Client: The target is ribosome-binding factor A: MTMPTKSFHRTDRVSAQVRRDLGTIVHAAVRDHGLPSVSVSDVEISRDLAHAKVFVTALQQERSAEAVKGLKEIAGQLRTQLARAMKLRHVPELHFHYDDSVDRGERIDNLLRDLDDIGPEAAPDAQDAEPR

The starting minibinder is: NRLLIMLIKITYKYYDFRIQQPYYEYLDNGGSDPEKYREEVRDIDIQYADSLRRLIRFFERNQ

The two are predicted to dock like this:
Amino acid sequence: MTMPTKSFHRTDRVSAQVRRDLGTIVHAAVRDHGLPSVSVSDVEISRDLAHAKVFVTALQQERSAEAVKGLKEIAGQLRTQLARAMKLRHVPELHFHYDDSVDRGERIDNLLRDLDDIGPEAAPDAQDAEPR
Amino acid sequence: NRLLIMLIKITYKYYDFRIQQPYYEYLDNGGSDPEKYREEVRDIDIQYADSLRRLIRFFERNQ
């Protein structure tokens, strides 16, 4: 791991560990179950460590609902694999959600590439970053 | 200033998504081409650094 982290809290450290281990587990699982490829973008774990929200992004955005549905169906199996990887008796229940913030990041990155063509007169629309 | 910070965070989420792809491709190929992996990571790192520079430059121009 080469990324700087702010793991000053026990929950933050567990979230980082879970995200790393789940990334590998989910990658293998979607291949094994014929599901669309996804990446784990974030994990949020409750303070009592009982539940984890797992945010995923599909490589093919149009297949994101299929991927999330498939991951939900095998969540118990994935939880068991996570427990083995972390060498823990108990790990959080896994709740999968689609992460559309990556899609917004792609749109912002495309706009940044076009700045020389657009110029200072065209301001980016920051309000697009908050829809829900 | 708060808008800039928010856009930096969103730009990082896209980068983090992109940087995972060459790693999993490398594992899927049994680790057979580490130079391709390193080159793809380098290209993504360069693009991310460029994205951050463009974002900061945009805010400096529009102060």

Consultant: All structures and binding outcomes here are computed, and none has been checked by experiment.

Client: What does Lys13→Phe do? In the binder's first helix, this lysine forms a salt bridge with target Asp99.

Consultant: Predicted affinity falls, so we keep the starting design. Phe13 rests against target Ser101 but gives up the salt bridge, and binder Tyr24 loses a hydrogen bond. A nonpolar ring is probably a poor substitute for a charge pair here.

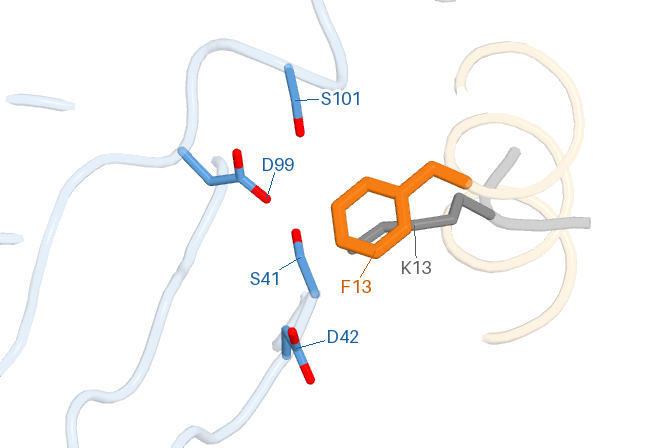
Lys13→Phe, with the old side chain gray, the new one orange, and target residues including Asp99 and Ser101 blue. Throughout, dashed lines are the polar contacts of just the one model drawn; the description keeps to bonds found in a majority of the models.

Client: And Tyr12→Val, on the same helix? The tyrosine has no lasting contact with the target.

Consultant: That mutant comes out behind in the prediction. Valine makes no steady contact either, but the binder shifts, and its Gln21 leaves target Leu59 while other contacts form. These exchanges don't clearly explain the loss.

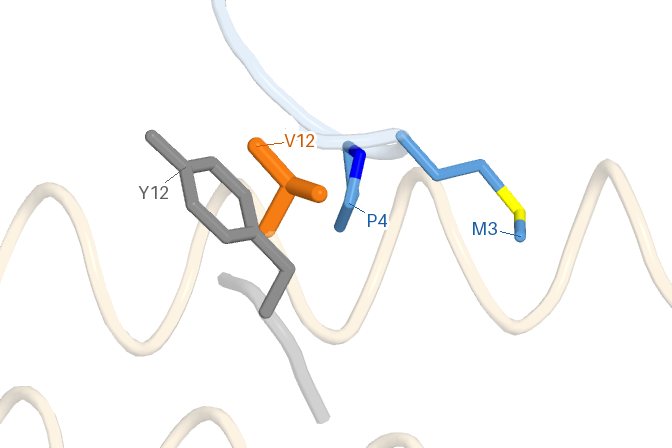
Tyr12→Val, shown with target Met3 and Pro4.

Client: In the binder's second helix, Asp50 forms a salt bridge with target Arg113. What about Asp50→Arg?

Consultant: It is far less likely to bind, by the model, and no reliable bound arrangement emerges. Putting a positive charge beside Arg113 presumably turns attraction into repulsion.

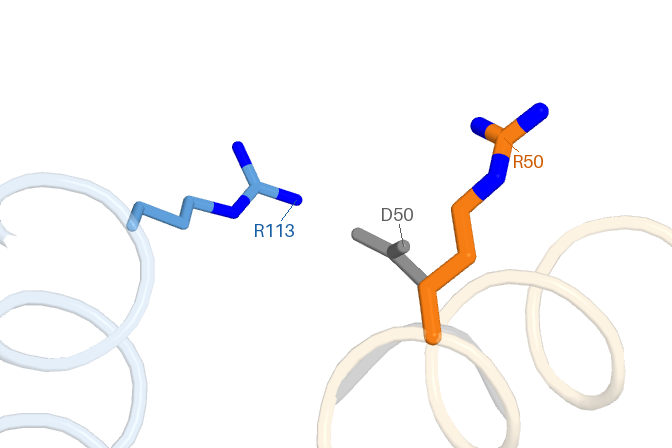
Asp50→Arg and target Arg113.

Client: How does Tyr14→Leu fare? This first-helix ring lies against target Gly105, Glu106 and Asp109.

Consultant: The change is predicted to diminish binding. In a shifted pose, leucine still meets Gly105 and Glu106 but no longer Asp109. Glycine leaves a flat patch on a helix, which a broad ring may cover better than a branched side chain.

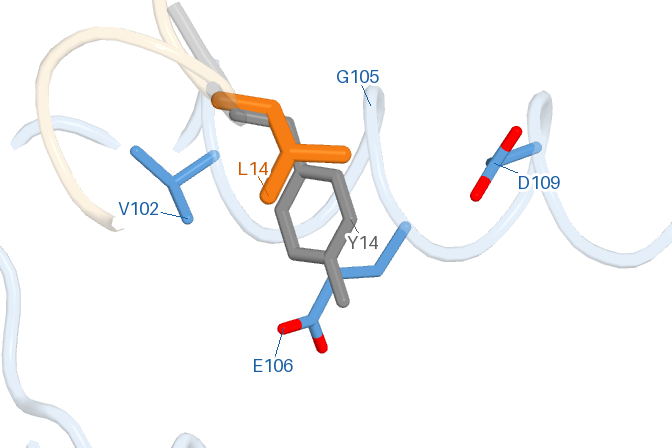
Tyr14→Leu beside target Gly105, Glu106 and Asp109.

Client: Binder Ser51, in the second helix, hydrogen-bonds to target Asp109 and Arg113. What happens with Ser51→Gln?

Consultant: Predicted affinity falls sharply, and the binder cannot be placed with confidence. Glutamine can also form hydrogen bonds, so the likely trouble is its length in a spot suited to a small residue.

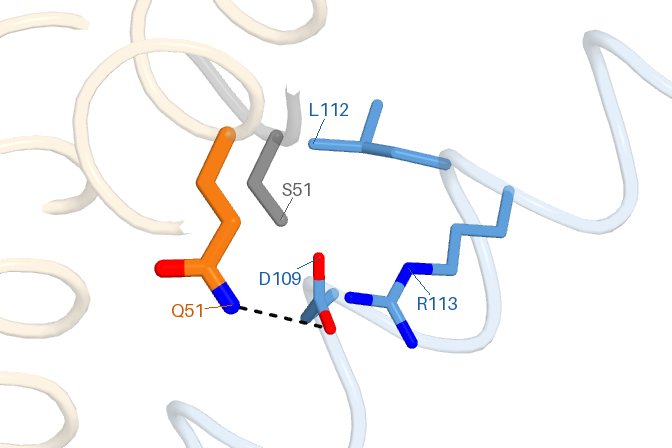
Ser51→Gln with target Asp109, Leu112 and Arg113.

Client: What about Tyr24→Ser? This first-helix tyrosine sits against target Gly23 and His27 and hydrogen-bonds to the glycine's backbone.

Consultant: It is computed to be unfavorable. Serine only grazes His27, and binder Leu7 and Gln21 lose contacts too. It seems too short to replace either the ring's surface or its hydrogen bond.

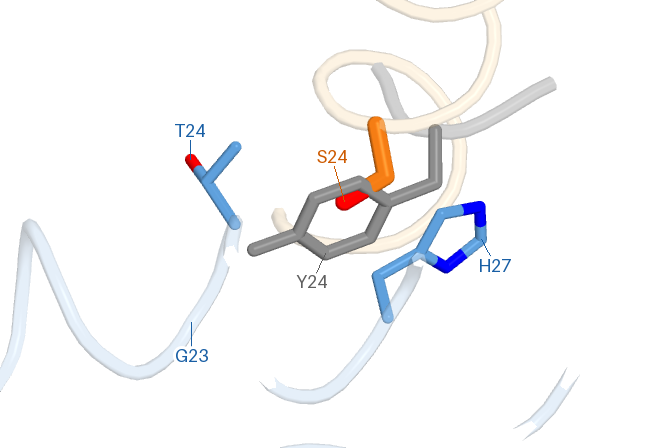
Tyr24→Ser near target Gly23, Thr24 and His27.

Client: And Ile10→Lys, where the first helix leans on target Arg104 and Ile108?

Consultant: This mutant comes out far behind in the prediction, with no trustworthy pose. Lysine probably spoils a hydrophobic contact with Ile108 while bringing a positive charge close to Arg104.

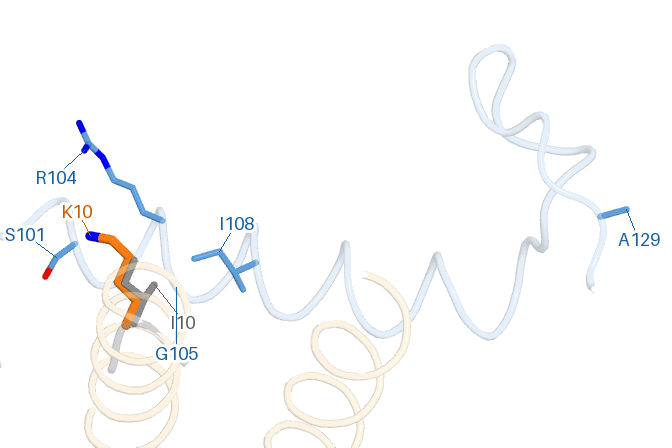
Ile10→Lys with target Ser101, Arg104, Gly105 and Ile108.

Client: Arg61, near the end of the binder's second helix, has no steady target contact. What does Arg61→Ala do?

Consultant: Predicted affinity rises, making this the best design so far and the base for what follows. Alanine has no steady contact either, but the binder resettles. Its Lys13 hydrogen-bonds to target Ser101 and its Tyr15 to target Asp109, while its Gln20 loses a bond to the backbone of target Val40. The benefit looks indirect, and its cause is unclear, since that Tyr15 contact also appears in losing mutants.

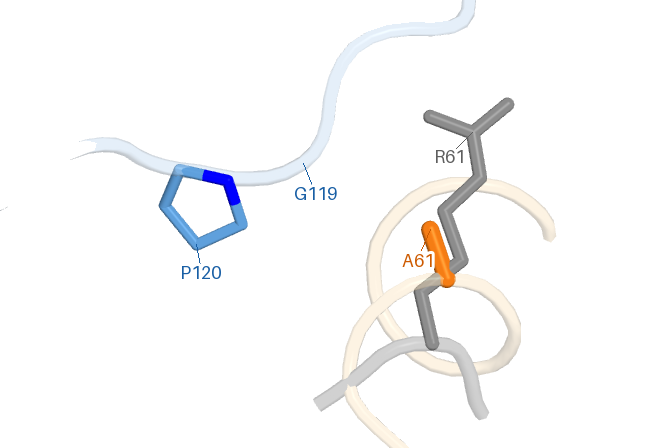
Arg61→Ala, shown with target Gly119 and Pro120.

Client: What about Phe17→Trp? This first-helix ring nestles among target Ser39, Thr57, Leu59 and Val102.

Consultant: Against the best design so far, it is computed to be strongly unfavorable. Tryptophan keeps those neighbors, now hydrogen-bonding to Ser39, but the pose moves and binder Arg54 loses a bond to the backbone of target Leu115. The larger ring may fit only by displacing the binder.

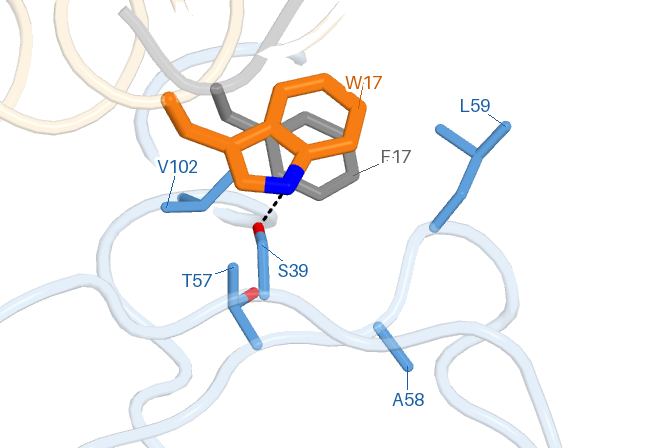
Phe17→Trp among target Ser39, Thr57, Leu59 and Val102.

Client: Back at the binder tyrosine covering target Gly105, Glu106 and Asp109, how does Tyr14→His do?

Consultant: Predicted affinity drops steeply. Histidine touches the first two and hydrogen-bonds to Asp109, but the binder shifts, its Tyr15 leaves Asp109, and its Lys13 loses the bond to target Ser101. Together with leucine, this suggests the position needs tyrosine's larger ring.

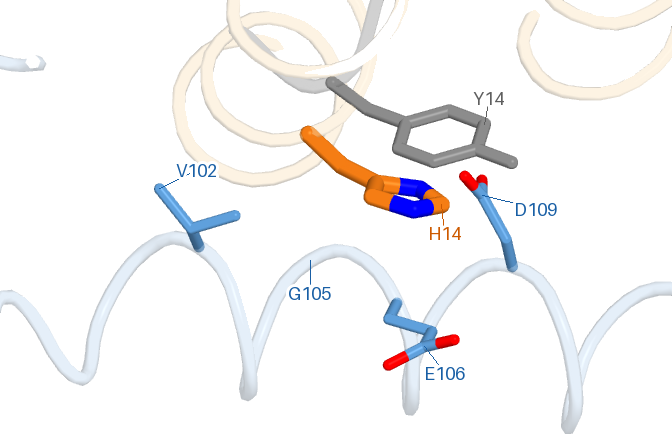
Tyr14→His beside target Gly105, Glu106 and Asp109.

Client: In the second helix, the backbone of binder Gln47 hydrogen-bonds to target Arg113. What follows from Gln47→Asp?

Consultant: The model makes binding much less likely. Aspartate holds no steady contact, the pose shifts, and binder Lys13 and Tyr15 again lose hydrogen bonds. Since the original bond uses the backbone, the cause is uncertain, though aspartate's weaker preference for helices could contribute.

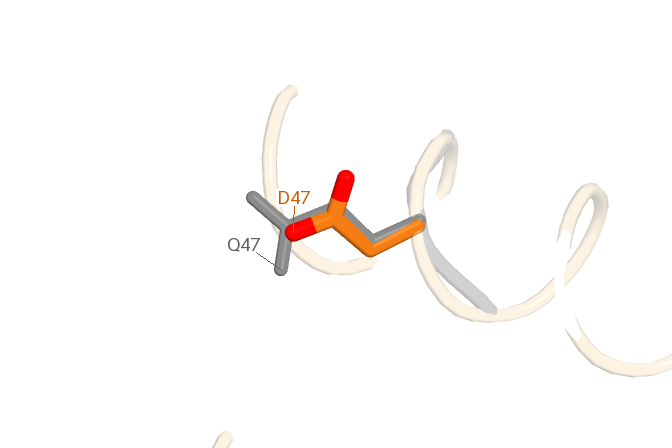
Gln47→Asp, with the old binder laid onto the new pose and no target residue near enough to draw.

Client: And Leu55→Phe, where the second helix touches target Leu112?

Consultant: It is predicted to weaken binding. Phenylalanine reaches target Ile108 as well as Leu112, but the binder moves, and its Gln47, Asp50 and Ser51 all lose their links to target Arg113. The extra bulk apparently costs more than it adds.

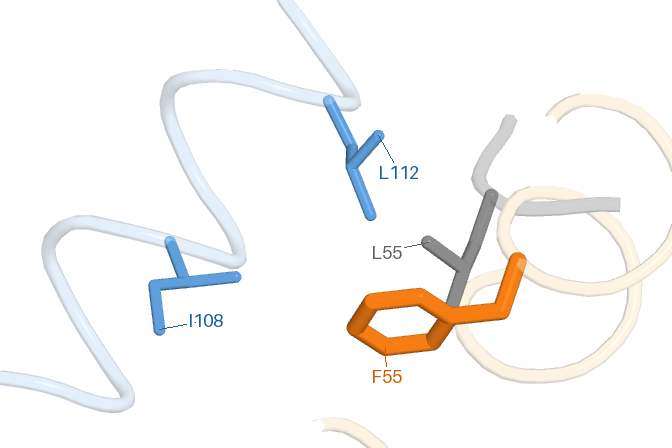
Leu55→Phe with target Ile108 and Leu112.

Client: Binder Ile10 now only brushes target Ser101, Arg104, Gly105 and Ile108. What does Ile10→Tyr give?

Consultant: This change is predicted to boost binding and joins Arg61→Ala in the best design so far. Tyrosine lies against Ser101, Arg104 and Ile108 and hydrogen-bonds to Arg104. Binder Gln20 regains its bond to target Val40, though binder Lys13 and Arg54 lose hydrogen bonds. The ring probably fills this space better than isoleucine, without lysine's charge.

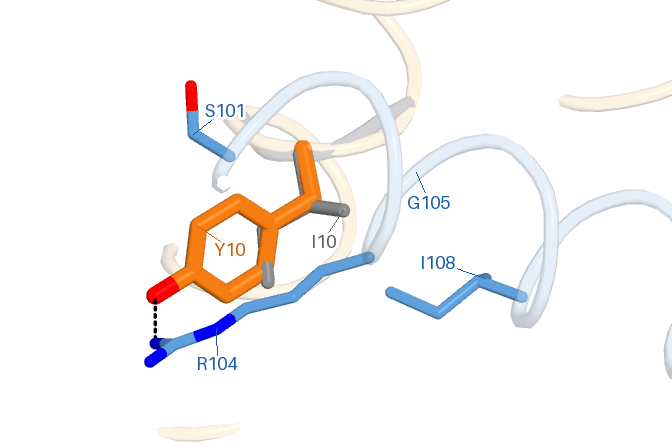
Ile10→Tyr near target Ser101, Arg104 and Ile108, with the old binder laid onto the new pose.

Client: What about Ser51→Asp, at the serine that bonds to target Asp109 and Arg113?

Consultant: The prediction puts it far behind. Aspartate touches target Leu112 but loses both hydrogen bonds and sets its negative charge beside Asp109. Binder Tyr15 loses contacts too. Repulsion is plausible, although neutral glutamine also fares badly, so size may matter as well.

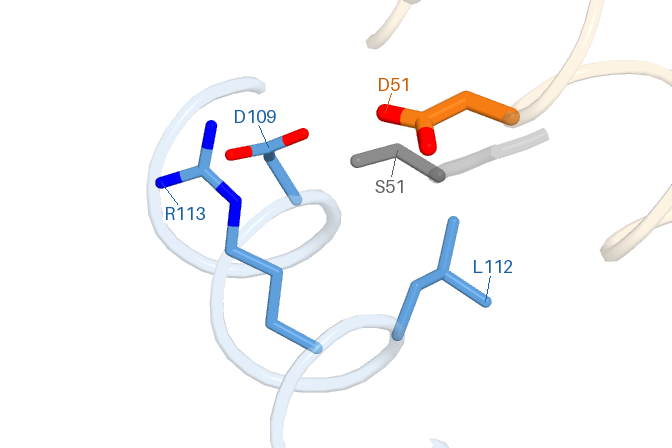
Ser51→Asp with target Asp109, Leu112 and Arg113.

Client: How does Lys9→Tyr turn out? This first-helix lysine makes no lasting target contact.

Consultant: It comes out ahead in the prediction and is carried forward. Tyr9 merely skims target Ser101, but binder Lys13 now settles against target Ser101 and Val102, and binder Arg54 moves from target Leu112 to Arg113. Tyrosine may help position Lys13, a helical turn away; its own contact explains little.

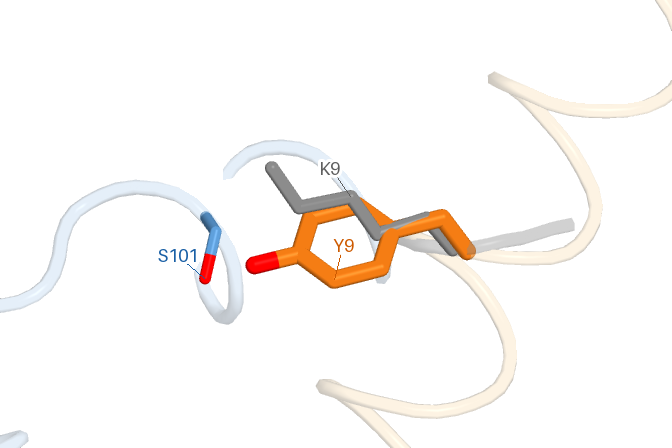
Lys9→Tyr and target Ser101.

Client: Binder Phe58, in the second helix, rests on target Leu112 and Leu115. What about Phe58→Leu?

Consultant: Predicted affinity is essentially unchanged, and Phe58 stays. Leucine keeps only the Leu115 contact, while binder Arg54 picks up Leu112. A smaller hydrophobic residue seems adequate here.

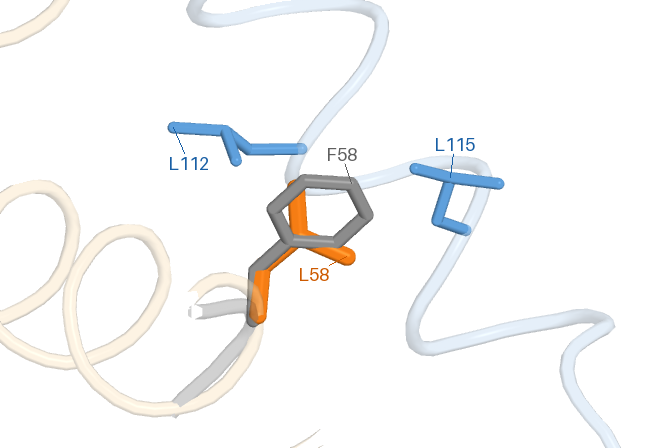
Phe58→Leu beside target Leu112 and Leu115.

Client: And Tyr15→Arg? This first-helix tyrosine now lies against target Asp109 and hydrogen-bonds to both it and target Arg113.

Consultant: That mutant is less likely to bind, by the model. Arginine finds no steady partner, and binder Lys13 and Phe58 lose some packing, despite gains elsewhere. Tyrosine's hydroxyl can both donate and accept hydrogen bonds, which probably suits this mixed-charge pair, whereas Arg113 may repel another arginine.

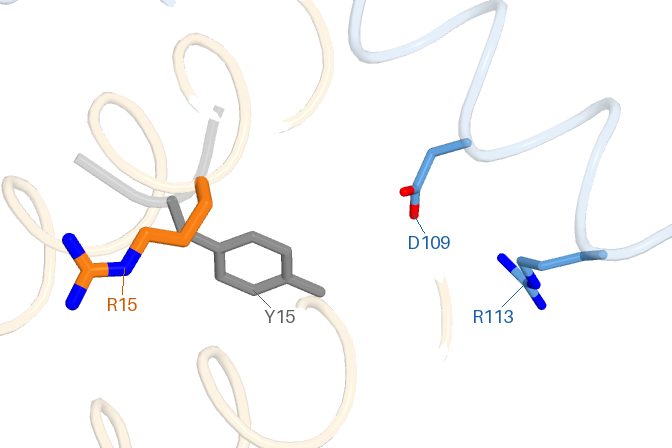
Tyr15→Arg with target Asp109 and Arg113.

Client: Which design is best overall?

Consultant: The one carrying Lys9→Tyr/Ile10→Tyr/Arg61→Ala. It comes out far ahead of the start in the prediction, with a confidently modelled interface.

Its sequence is: NRLLIMLIYYTYKYYDFRIQQPYYEYLDNGGSDPEKYREEVRDIDIQYADSLRRLIRFFEANQ

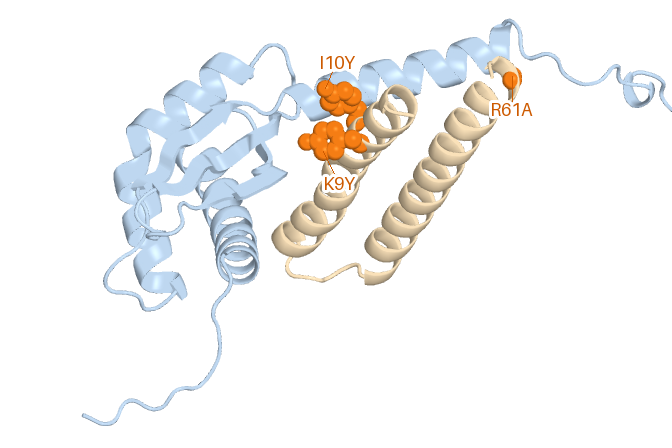
The final complex, with the target pale blue, the binder pale orange, and the side chains changed by Lys9→Tyr/Ile10→Tyr/Arg61→Ala as orange spheres.

Client: So what does this target want from a binder?

Consultant: The predictions favor aromatic residues along the binder's first helix: Tyr10 against target Arg104 and Ile108, Tyr14 over target Gly105, Phe17 by target Leu59 and Val102, and Tyr24 against target Gly23 and His27. They also favor neutral hydroxyls, from binder Tyr15 and the small Ser51, near target Asp109 and Arg113.

Binder Lys13, Asp16 and Asp28 pair with the opposite charges of target Asp99, Arg19 and Arg31, though only the first pair is probed by a mutant. Binder Leu55 and either phenylalanine or leucine at position 58 supply hydrophobic cover for target Leu112 and Leu115.

The predictions argue against positive charges at binder positions 10, 15 and 50, aspartate at 47 or 51, extra bulk at 17, 51 and 55, and smaller residues at 14 and 24. Binder positions with little direct contact matter too: the favored choices are tyrosine at 9 and 12 and alanine at 61.